Client: The target is a cyclic nucleotide-binding domain-containing protein from Streptomyces. What is its site like, and what do the changes to my nanobody teach?

Target: MSLAREVSFATGERIFNEGRKADRFWIIHTGTVVLDLHVPGRRAAVIETLGAGELLGWSWMIPPPHWHLGAEASSPVGAYEFDAAAVNELCEKDPELDHALRTYVAGVIAHRLRATRTRLLDLYAPYGAGRVP

Starting nanobody: QVQLQESGGGLVQAGGSLRLSCTTSGFTYGIVRLSWFRQAPGEEREFVGAITMLGGLTDYADSVKGRFTISRDNAKNTFYLQMNSLKTEDTAVYYCAARVRTYSPDPEGKYYWGQGTQVTVSS

Predicted structure:
Amino acid sequence: MSLAREVSFATGERIFNEGRKADRFWIIHTGTVVLDLHVPGRRAAVIETLGAGELLGWSWMIPPPHWHLGAEASSPVGAYEFDAAAVNELCEKDPELDHALRTYVAGVIAHRLRATRTRLLDLYAPYGAGRVP
Amino acid sequence: QVQLQESGGGLVQAGGSLRLSCTTSGFTYGIVRLSWFRQAPGEEREFVGAITMLGGLTDYADSVKGRFTISRDNAKNTFYLQMNSLKTEDTAVYYCAARVRTYSPDPEGKYYWGQGTQVTVSS
């Protein structure tokens, strides 16, 4: 079907939950979306807030295609929704789009890797590898 | 990190047209949205329009809808504001701005601004 459609989310609306099948993504046009991670027995930790121009829901590009985080609108949100499978076909036909999407996702992954590495070093520092905090 | 440079401003008669350009350079990797703003003397800076880096989605202020068009040339790292049917109230310094991904919980985002280009519309 059509590759993109306009969608909206109300403030507080859950867009997706961690662990569910990831089969689409969005480009945010207006508003903000909070990415979070739930830990049993605790409040959701806010990982990142996305705004206009940002890509929501890229997990379908990396197997296994499940959401790594949850997402919730933190304002009224306008976005364009894309079927992940249809976008894969587009990327085969449009190298410029393919490059832009891969570059965007690589940036996100690199940032999260750096942040995780810093946390691991903090756990094994200060000055004692292997120690539990 | 991101540098923006406007060009194309000038003097034009009401009803005329003008095209502004904004060239981006530096670490443009993180740019997610490019915008035009304007500021008339004694007034607050006003949103004019924007385009997203992914998908090319445009948004315009009501005061310019139908008269102004934003477009982008990825090969030249340049985006444009085509201004048609200009009015004297369009007189302002026009700024381009880039919203950059911060990877943080902060909802405000990070913006880089150009130095501005003067547009003067005479009657």
């Amino acid at each position: 079907m059509s590759l993109a459609r306009e969608v909206s989310f109300a403030t507080g609306e859950r867009i997706f939950n961690e662990g569910r099948k990831a089969d689409r993504f969005w480009i945010i046009h207006t508003g903000t979306v909070v990415l979070d991670l739930h830990v049993p027995g605790r409040r959701a930790a806010v990982i990142e807030t996305l705004g206009a121009g940002e890509l929501l829901g890229w997990s379908w590009m990396i197997p296994p295609p499940h959401w790594h985080l949850g997402a919730e609108a933190s304002s009224p949100v306008g976005a364009y929704e894309f079927d992940a499978a249809a976008v894969n076909e587009l990327c085969e036909k449009d190298p410029e789009l393919d490059h832009a999407l891969r570059t965007y996702v690589a940036g996100v992954i690199a940032h999260r890797l750096r942040a995780t590495r810093t946390r691991l070093l903090d756990l094994y520092a200060p000055y004692g590898a292997g120690r539990v905090p | 990190q991101v540098q923006l440079q406007e060009s194309g401003g000038g003097l034009v008669q009401a009803g005329g047209s003008l095209r502004l350009s904004c060239t981006t350079s530096g670490f443009t990797y993180g740019i997610v949205r490019l915008s035009w703003f304007r500021q008339a003397p004694g007034e607050e800076r006003e949103f004019v329009g924007a385009i997203t880096m992914l998908g090319g989605l445009t948004d315009y202020a009501d005061s310019v809808k139908g008269r102004f068009t934003i477009s982008r040339d990825n090969a030249k790292n340049t985006f444009y504001l085509q201004m048609n049917s200009l009015k004297t109230e369009d007189t302002a310094v026009y700024y381009c701005a880039a919203r950059v991904r911060t990877y943080s919980p902060d909802p405000e985002g990070k913006y880089y601004w150009g130095q501005g280009t003067q547009v003067t519309v005479s009657s």

Consultant: The site spans strands, helices and nearby loops. Every structure and binding outcome here is computed, not measured. Numbering runs sequentially along each chain, without an antibody scheme. Each step is compared with the baseline, the best design so far, and only improvements carry forward.

Client: How does p.Leu54Pro + p.Arg99Met fare?

Consultant: It is predicted to bind far more weakly. In the baseline, CDR2's Leu54 nestles against target Ile27, Leu55, Ala100, Leu101 and Tyr104, while CDR3's Arg99 forms a salt bridge with target Glu54. The variant has no reliable placement, and either swap could be responsible.

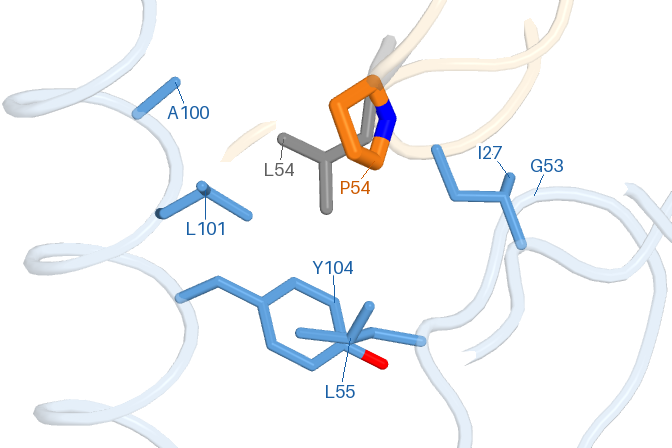
p.Leu54Pro overlaid on the baseline pose, with the old side chain gray, the new orange, and target residues including Ile27 and Leu101 blue. Dashes in these pictures mark polar contacts in a single prediction; the text follows the consensus of the predictions, so the two can differ.

Client: And p.Gly55Phe, in CDR2?

Consultant: It is a better predicted binder and becomes the baseline. Glycine only grazes target Ile27, whereas phenylalanine lies against target Phe25, Ile27, Phe82, Val87, Leu97 and Leu101. The ring probably buries hydrophobic surface that glycine leaves uncovered.

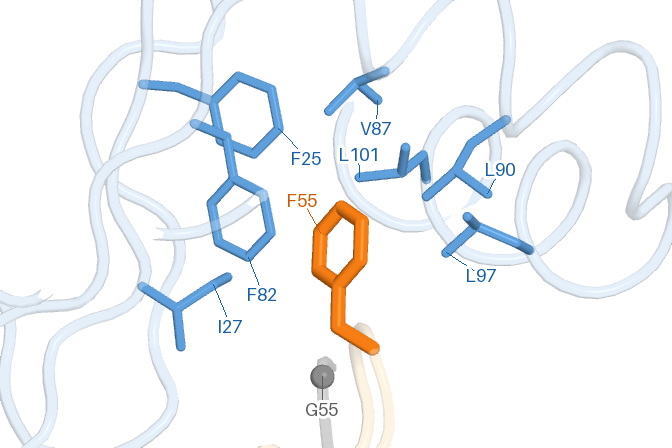
p.Gly55Phe with target Phe25, Ile27, Phe82 and Leu97.

Client: What about p.Val32Leu, in CDR1?

Consultant: This is predicted to bind more weakly. Leucine keeps valine's contacts with target Gly53 and Glu54 and adds target Tyr104. However, contacts with target His29 and Val108 disappear elsewhere, along with binder Ser104's backbone hydrogen bond to target Thr49. The extra bulk may shift the nanobody.

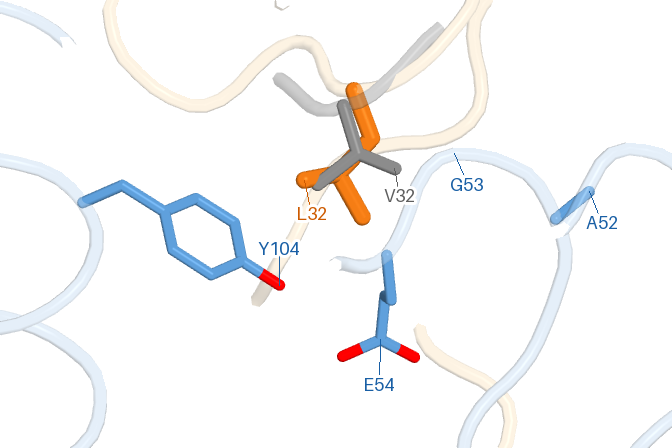
p.Val32Leu with target Gly53, Glu54 and Tyr104.

Client: Next door, p.Arg33Phe?

Consultant: That gives a much poorer predicted binder. Both side chains rest on target Ala52 and Gly53, so the contacts don't explain the drop.

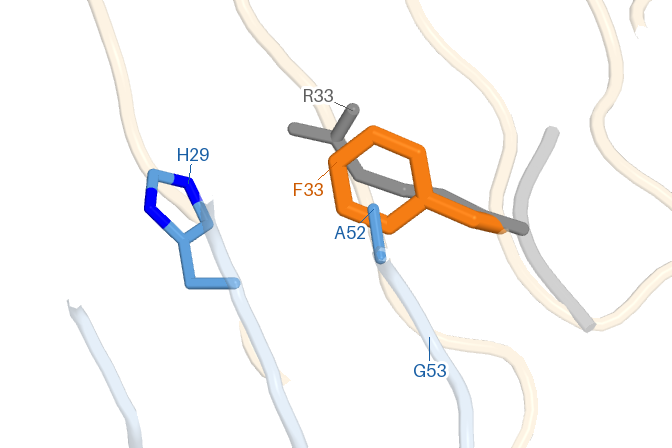
p.Arg33Phe with target His29, Ala52 and Gly53.

Client: What comes of p.Arg99Phe + p.Ser104Tyr, in CDR3?

Consultant: The pair is predicted to bind much more weakly, with no convincing bound arrangement. Phenylalanine cannot reproduce arginine's salt bridge to target Glu54 or its hydrogen bond to the backbone of target Ala52, though the tyrosine may also contribute.

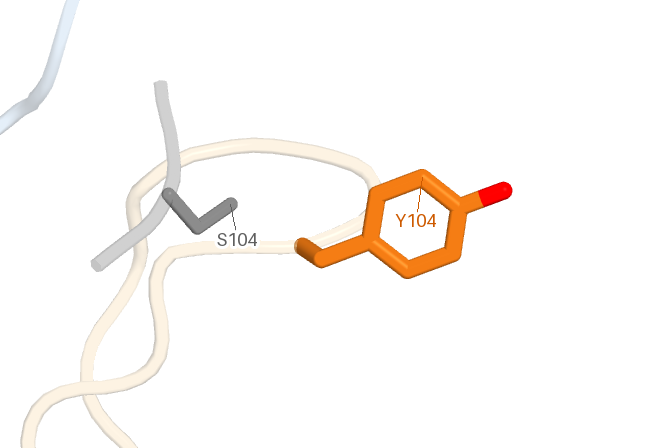
p.Ser104Tyr overlaid on the baseline pose, with no target residue near enough to draw.

Client: And p.Ser104Thr alone?

Consultant: Predicted binding is about the same, so serine stays. Both residues hydrogen-bond to target Thr49 backbone to backbone, which may be why a modest side-chain change matters little.

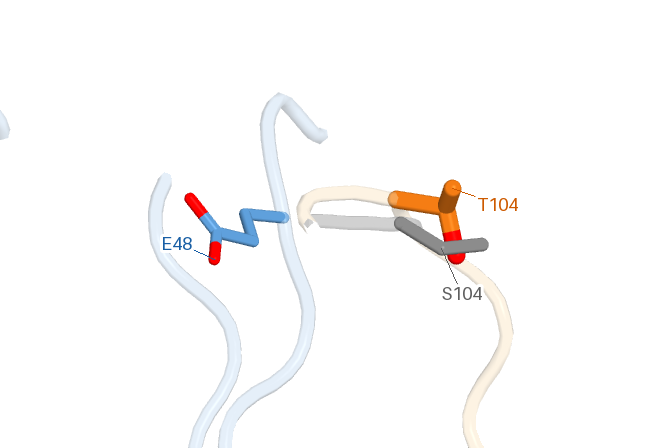
p.Ser104Thr with target Glu48.

Client: What does p.Arg99Tyr do?

Consultant: It makes a far poorer predicted binder. Arginine engages target Gly51, Ala52 and Glu54, while tyrosine merely brushes Ala52. Binder Ser104 and Pro105 also lose their backbone hydrogen bonds to target Thr49, suggesting that arginine helps hold CDR3 in place.

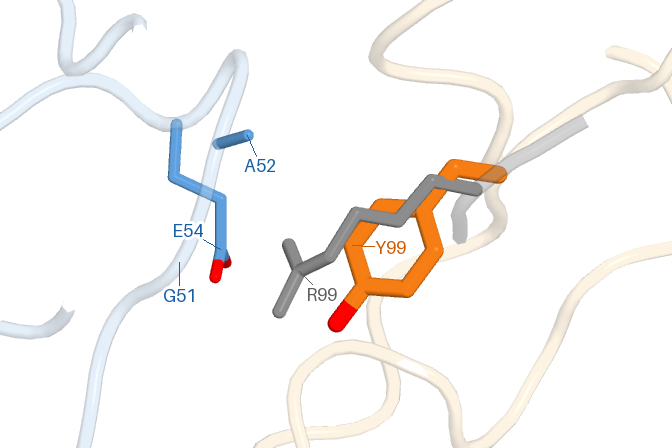
p.Arg99Tyr with target Gly51, Ala52 and Glu54.

Client: How about p.Asp59Thr, in CDR2?

Consultant: This step leaves predicted binding essentially unchanged, and aspartate remains. A contact with target His29 gives way to a hydrogen bond with target Tyr80, apparently an even trade.

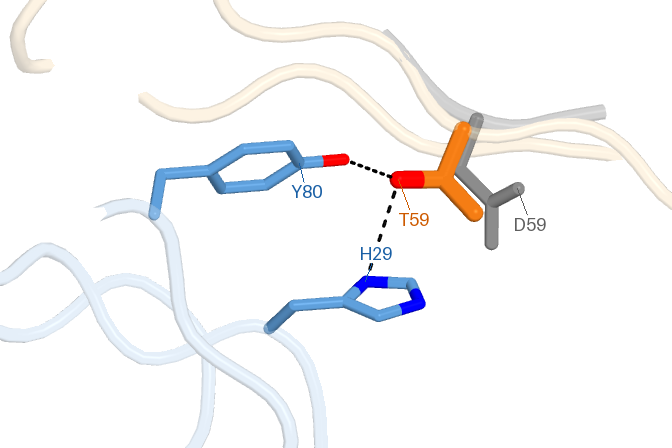
p.Asp59Thr with target His29 and Tyr80.

Client: And p.Leu54Gly + p.Tyr103Asp?

Consultant: Together they are predicted to bind far more weakly, and no dependable complex emerges. Glycine removes leucine's hydrophobic side chain, while aspartate puts a charge where CDR3's tyrosine meets target Gly107, Val108 and His111. Their effects can't be separated here.

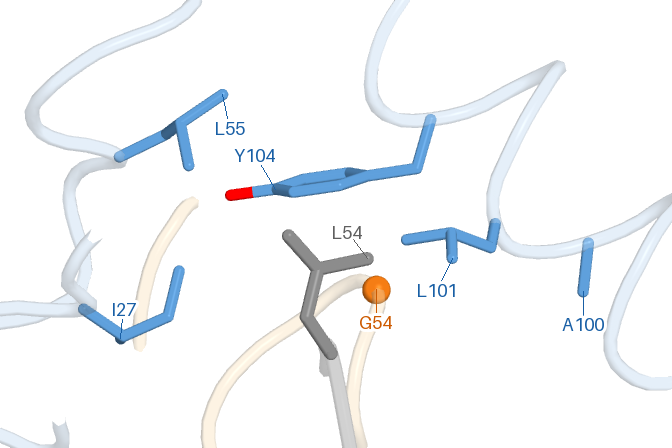
p.Leu54Gly with target Ile27, Leu55, Leu101 and Tyr104.

Client: What happens with p.Arg33Leu + p.Leu57Phe?

Consultant: This design is predicted to bind more tightly, and both swaps join the baseline. Binder Leu33 keeps arginine's contacts with target Ala52 and Gly53. In CDR2, Phe57 retains target Ile27, Tyr80 and Phe82 and adds Ala4, although binder Phe55 loses target Val87. A ring plausibly suits those aromatic neighbours, but neither swap can take sole credit.

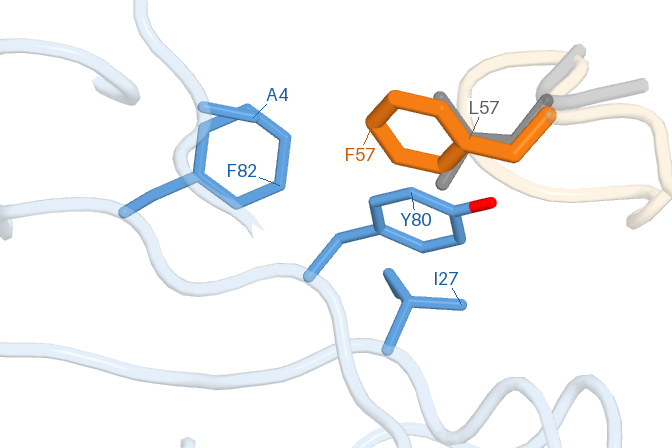
p.Leu57Phe with target Ala4, Ile27, Tyr80 and Phe82.

Client: What about p.Tyr103Asn?

Consultant: It is a much poorer predicted binder. Asparagine touches target Ala115 instead of Gly107, Val108 and His111. Elsewhere, a contact with target Thr32 appears, but some with target Gly53, Ala100 and Tyr104 are lost. A small polar side chain probably cannot cover the helix as the ring does.

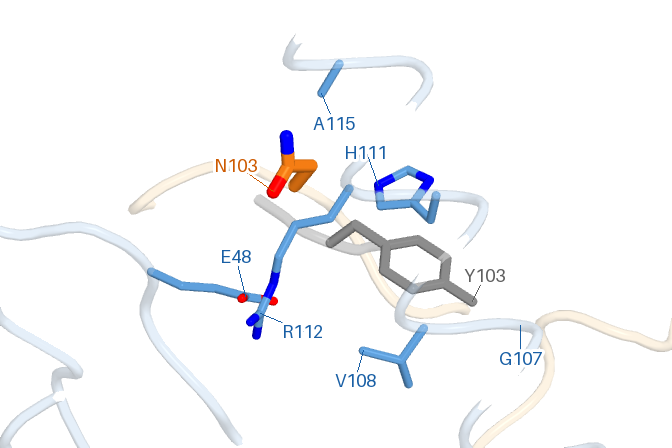
p.Tyr103Asn with target Gly107, Val108, His111 and Ala115.

Client: And p.Arg101Lys, also in CDR3?

Consultant: The lysine version is predicted to bind more tightly and becomes the baseline. It gives up arginine's hydrogen bond to the backbone of target Tyr104, still leans on that residue, and gains salt bridges to target Glu48 and Glu54. Both side chains are positive, so the gain likely reflects where the charge sits.

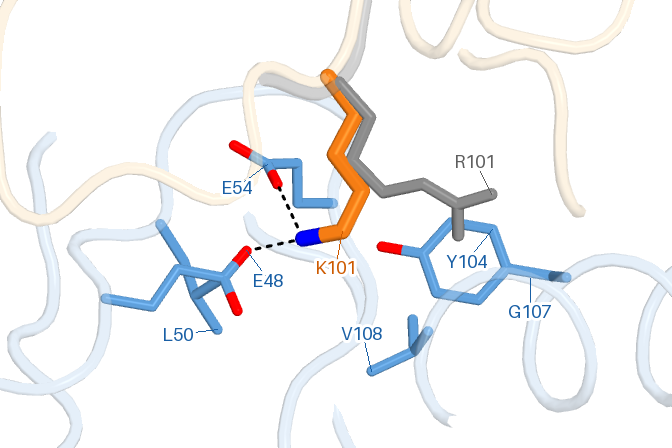
p.Arg101Lys with target Glu48, Glu54 and Tyr104.

Client: How does p.Phe55Asn compare?

Consultant: It is predicted to bind far more weakly and cannot be placed with confidence. A polar amide is presumably a poor substitute for a ring among target Phe25, Ile27, Phe82, Leu97 and Leu101.

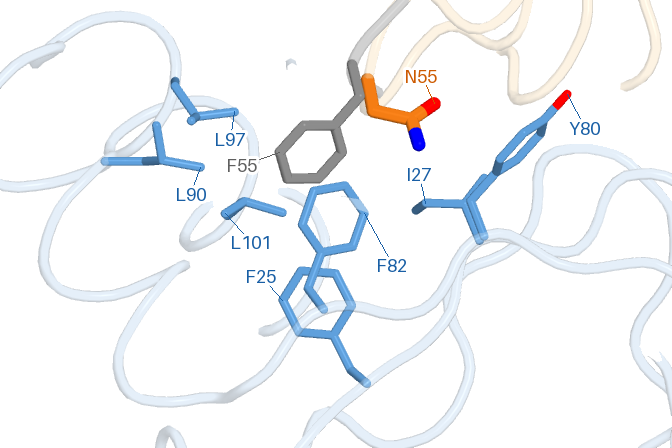
p.Phe55Asn overlaid on the baseline pose, with target Phe25, Ile27, Phe82 and Leu101.

Client: And p.Leu54Tyr?

Consultant: The result is a far poorer predicted binder, with no settled docking. The space leucine occupies, between target Ile27, Leu55 and the helix bearing Leu101, may not accommodate a larger ring with a hydroxyl.

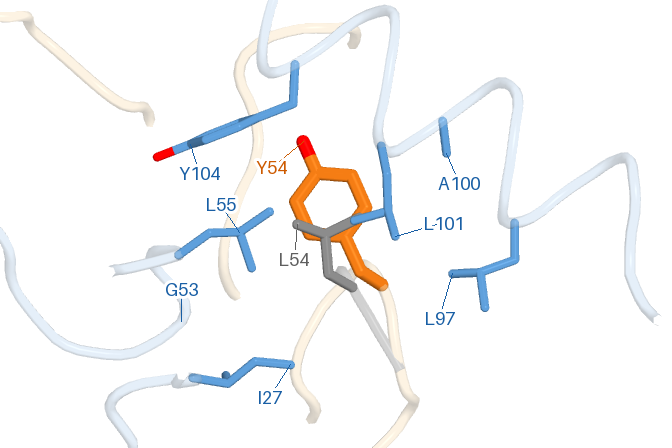
p.Leu54Tyr with target Ile27, Leu55, Leu101 and Tyr104.

Client: What of p.Leu33Ala + p.Tyr103Leu?

Consultant: This pair is predicted to bind much more weakly, and its placement is uncertain. In the baseline, binder Leu33 now only skims target Ala52 and Gly53, whereas binder Tyr103 covers target Gly107, Val108 and His111. Losing the ring is the likelier cause, but this step doesn't isolate it.

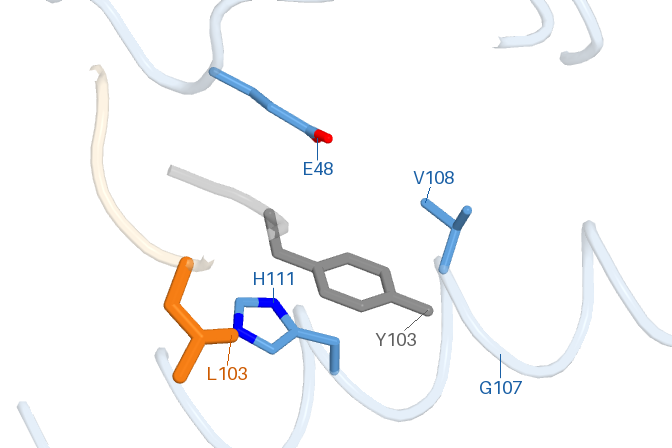
p.Tyr103Leu overlaid on the baseline pose, with target Gly107, Val108 and His111.

Client: And p.Leu54Tyr + p.Phe55Met?

Consultant: That is a much poorer predicted binder, lacking a trustworthy pose. Both swaps alter residues that sit against target Ile27 and Leu101. The tyrosine alone already causes a large drop, so methionine's effect stays unknown.

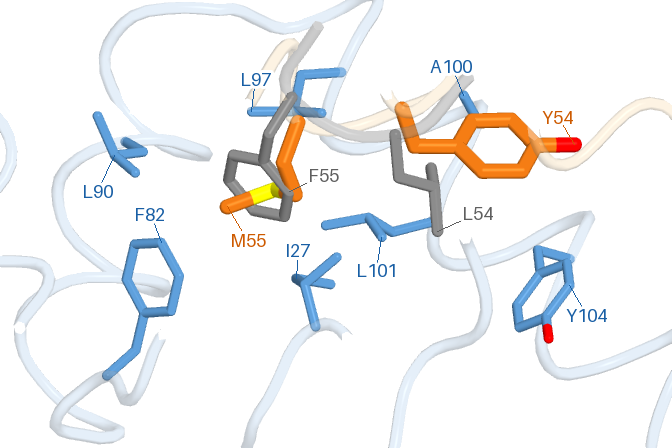
p.Leu54Tyr + p.Phe55Met with target Ile27, Phe82, Leu101 and Tyr104.

Client: What does p.Lys101Gln do?

Consultant: With glutamine, the nanobody is predicted to bind far more weakly. Contact with target Tyr104 survives, but the salt bridges to target Glu48 and Glu54 vanish. Lysine and arginine are both positive and glutamine is neutral, which suggests that charge matters here.

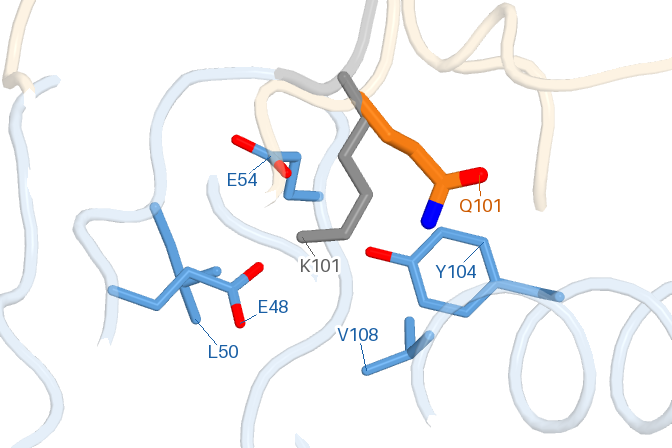
p.Lys101Gln with target Glu48, Glu54 and Tyr104.

Client: How about p.Asp106Pro, in CDR3?

Consultant: It is a far poorer predicted binder. Aspartate hardly reaches target Thr49, and proline makes no consistent contact. Yet binder Ser104 and Pro105 lose their backbone hydrogen bonds to that threonine, so proline's constrained backbone may reshape the loop.

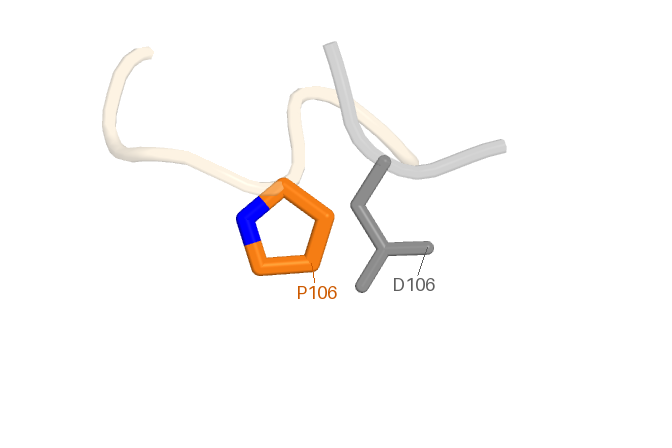
p.Asp106Pro with the old binder overlaid on the new pose and no target residue near enough to draw.

Client: Which design is best overall?

Consultant: The one carrying p.Arg33Leu + p.Gly55Phe + p.Leu57Phe + p.Arg101Lys. It is predicted to bind far more tightly than the start, and its interface is modelled with confidence.

Final nanobody: QVQLQESGGGLVQAGGSLRLSCTTSGFTYGIVLLSWFRQAPGEEREFVGAITMLFGFTDYADSVKGRFTISRDNAKNTFYLQMNSLKTEDTAVYYCAARVKTYSPDPEGKYYWGQGTQVTVSS

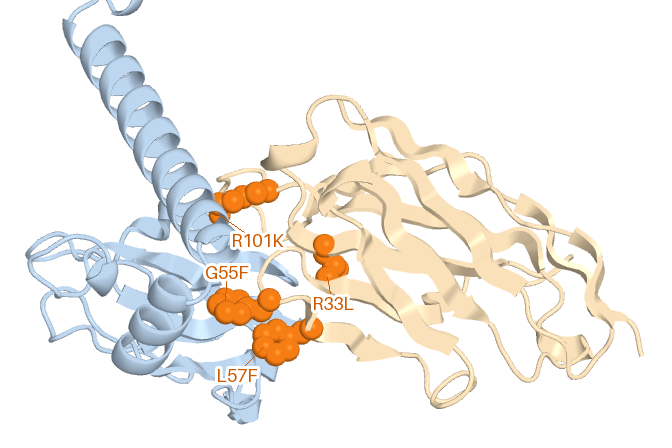
The whole final complex, with the target pale blue, the binder pale orange and side chains that differ from the start as orange spheres.

Client: So what does this target want from a binder?

Consultant: The predictions favor a hydrophobic CDR2 around target Ile27, with leucine at binder position 54 and phenylalanine at 55. Phenylalanine at 57 also fits, though its benefit is seen only alongside leucine at 33. In CDR3, they favor Arg99 facing target Glu54, Lys101 bridging target Glu48 and Glu54, and the ring of Tyr103 against the target helix. The backbone of binder residues 104 and 105 should stay bonded to target Thr49, while threonine is tolerated at binder position 59 or 104.

On the binder, they disfavor extra bulk at 32, phenylalanine at 33, tyrosine at 54, asparagine at 55 or 103, loss of positive charge at 99 or 101, and proline at 106.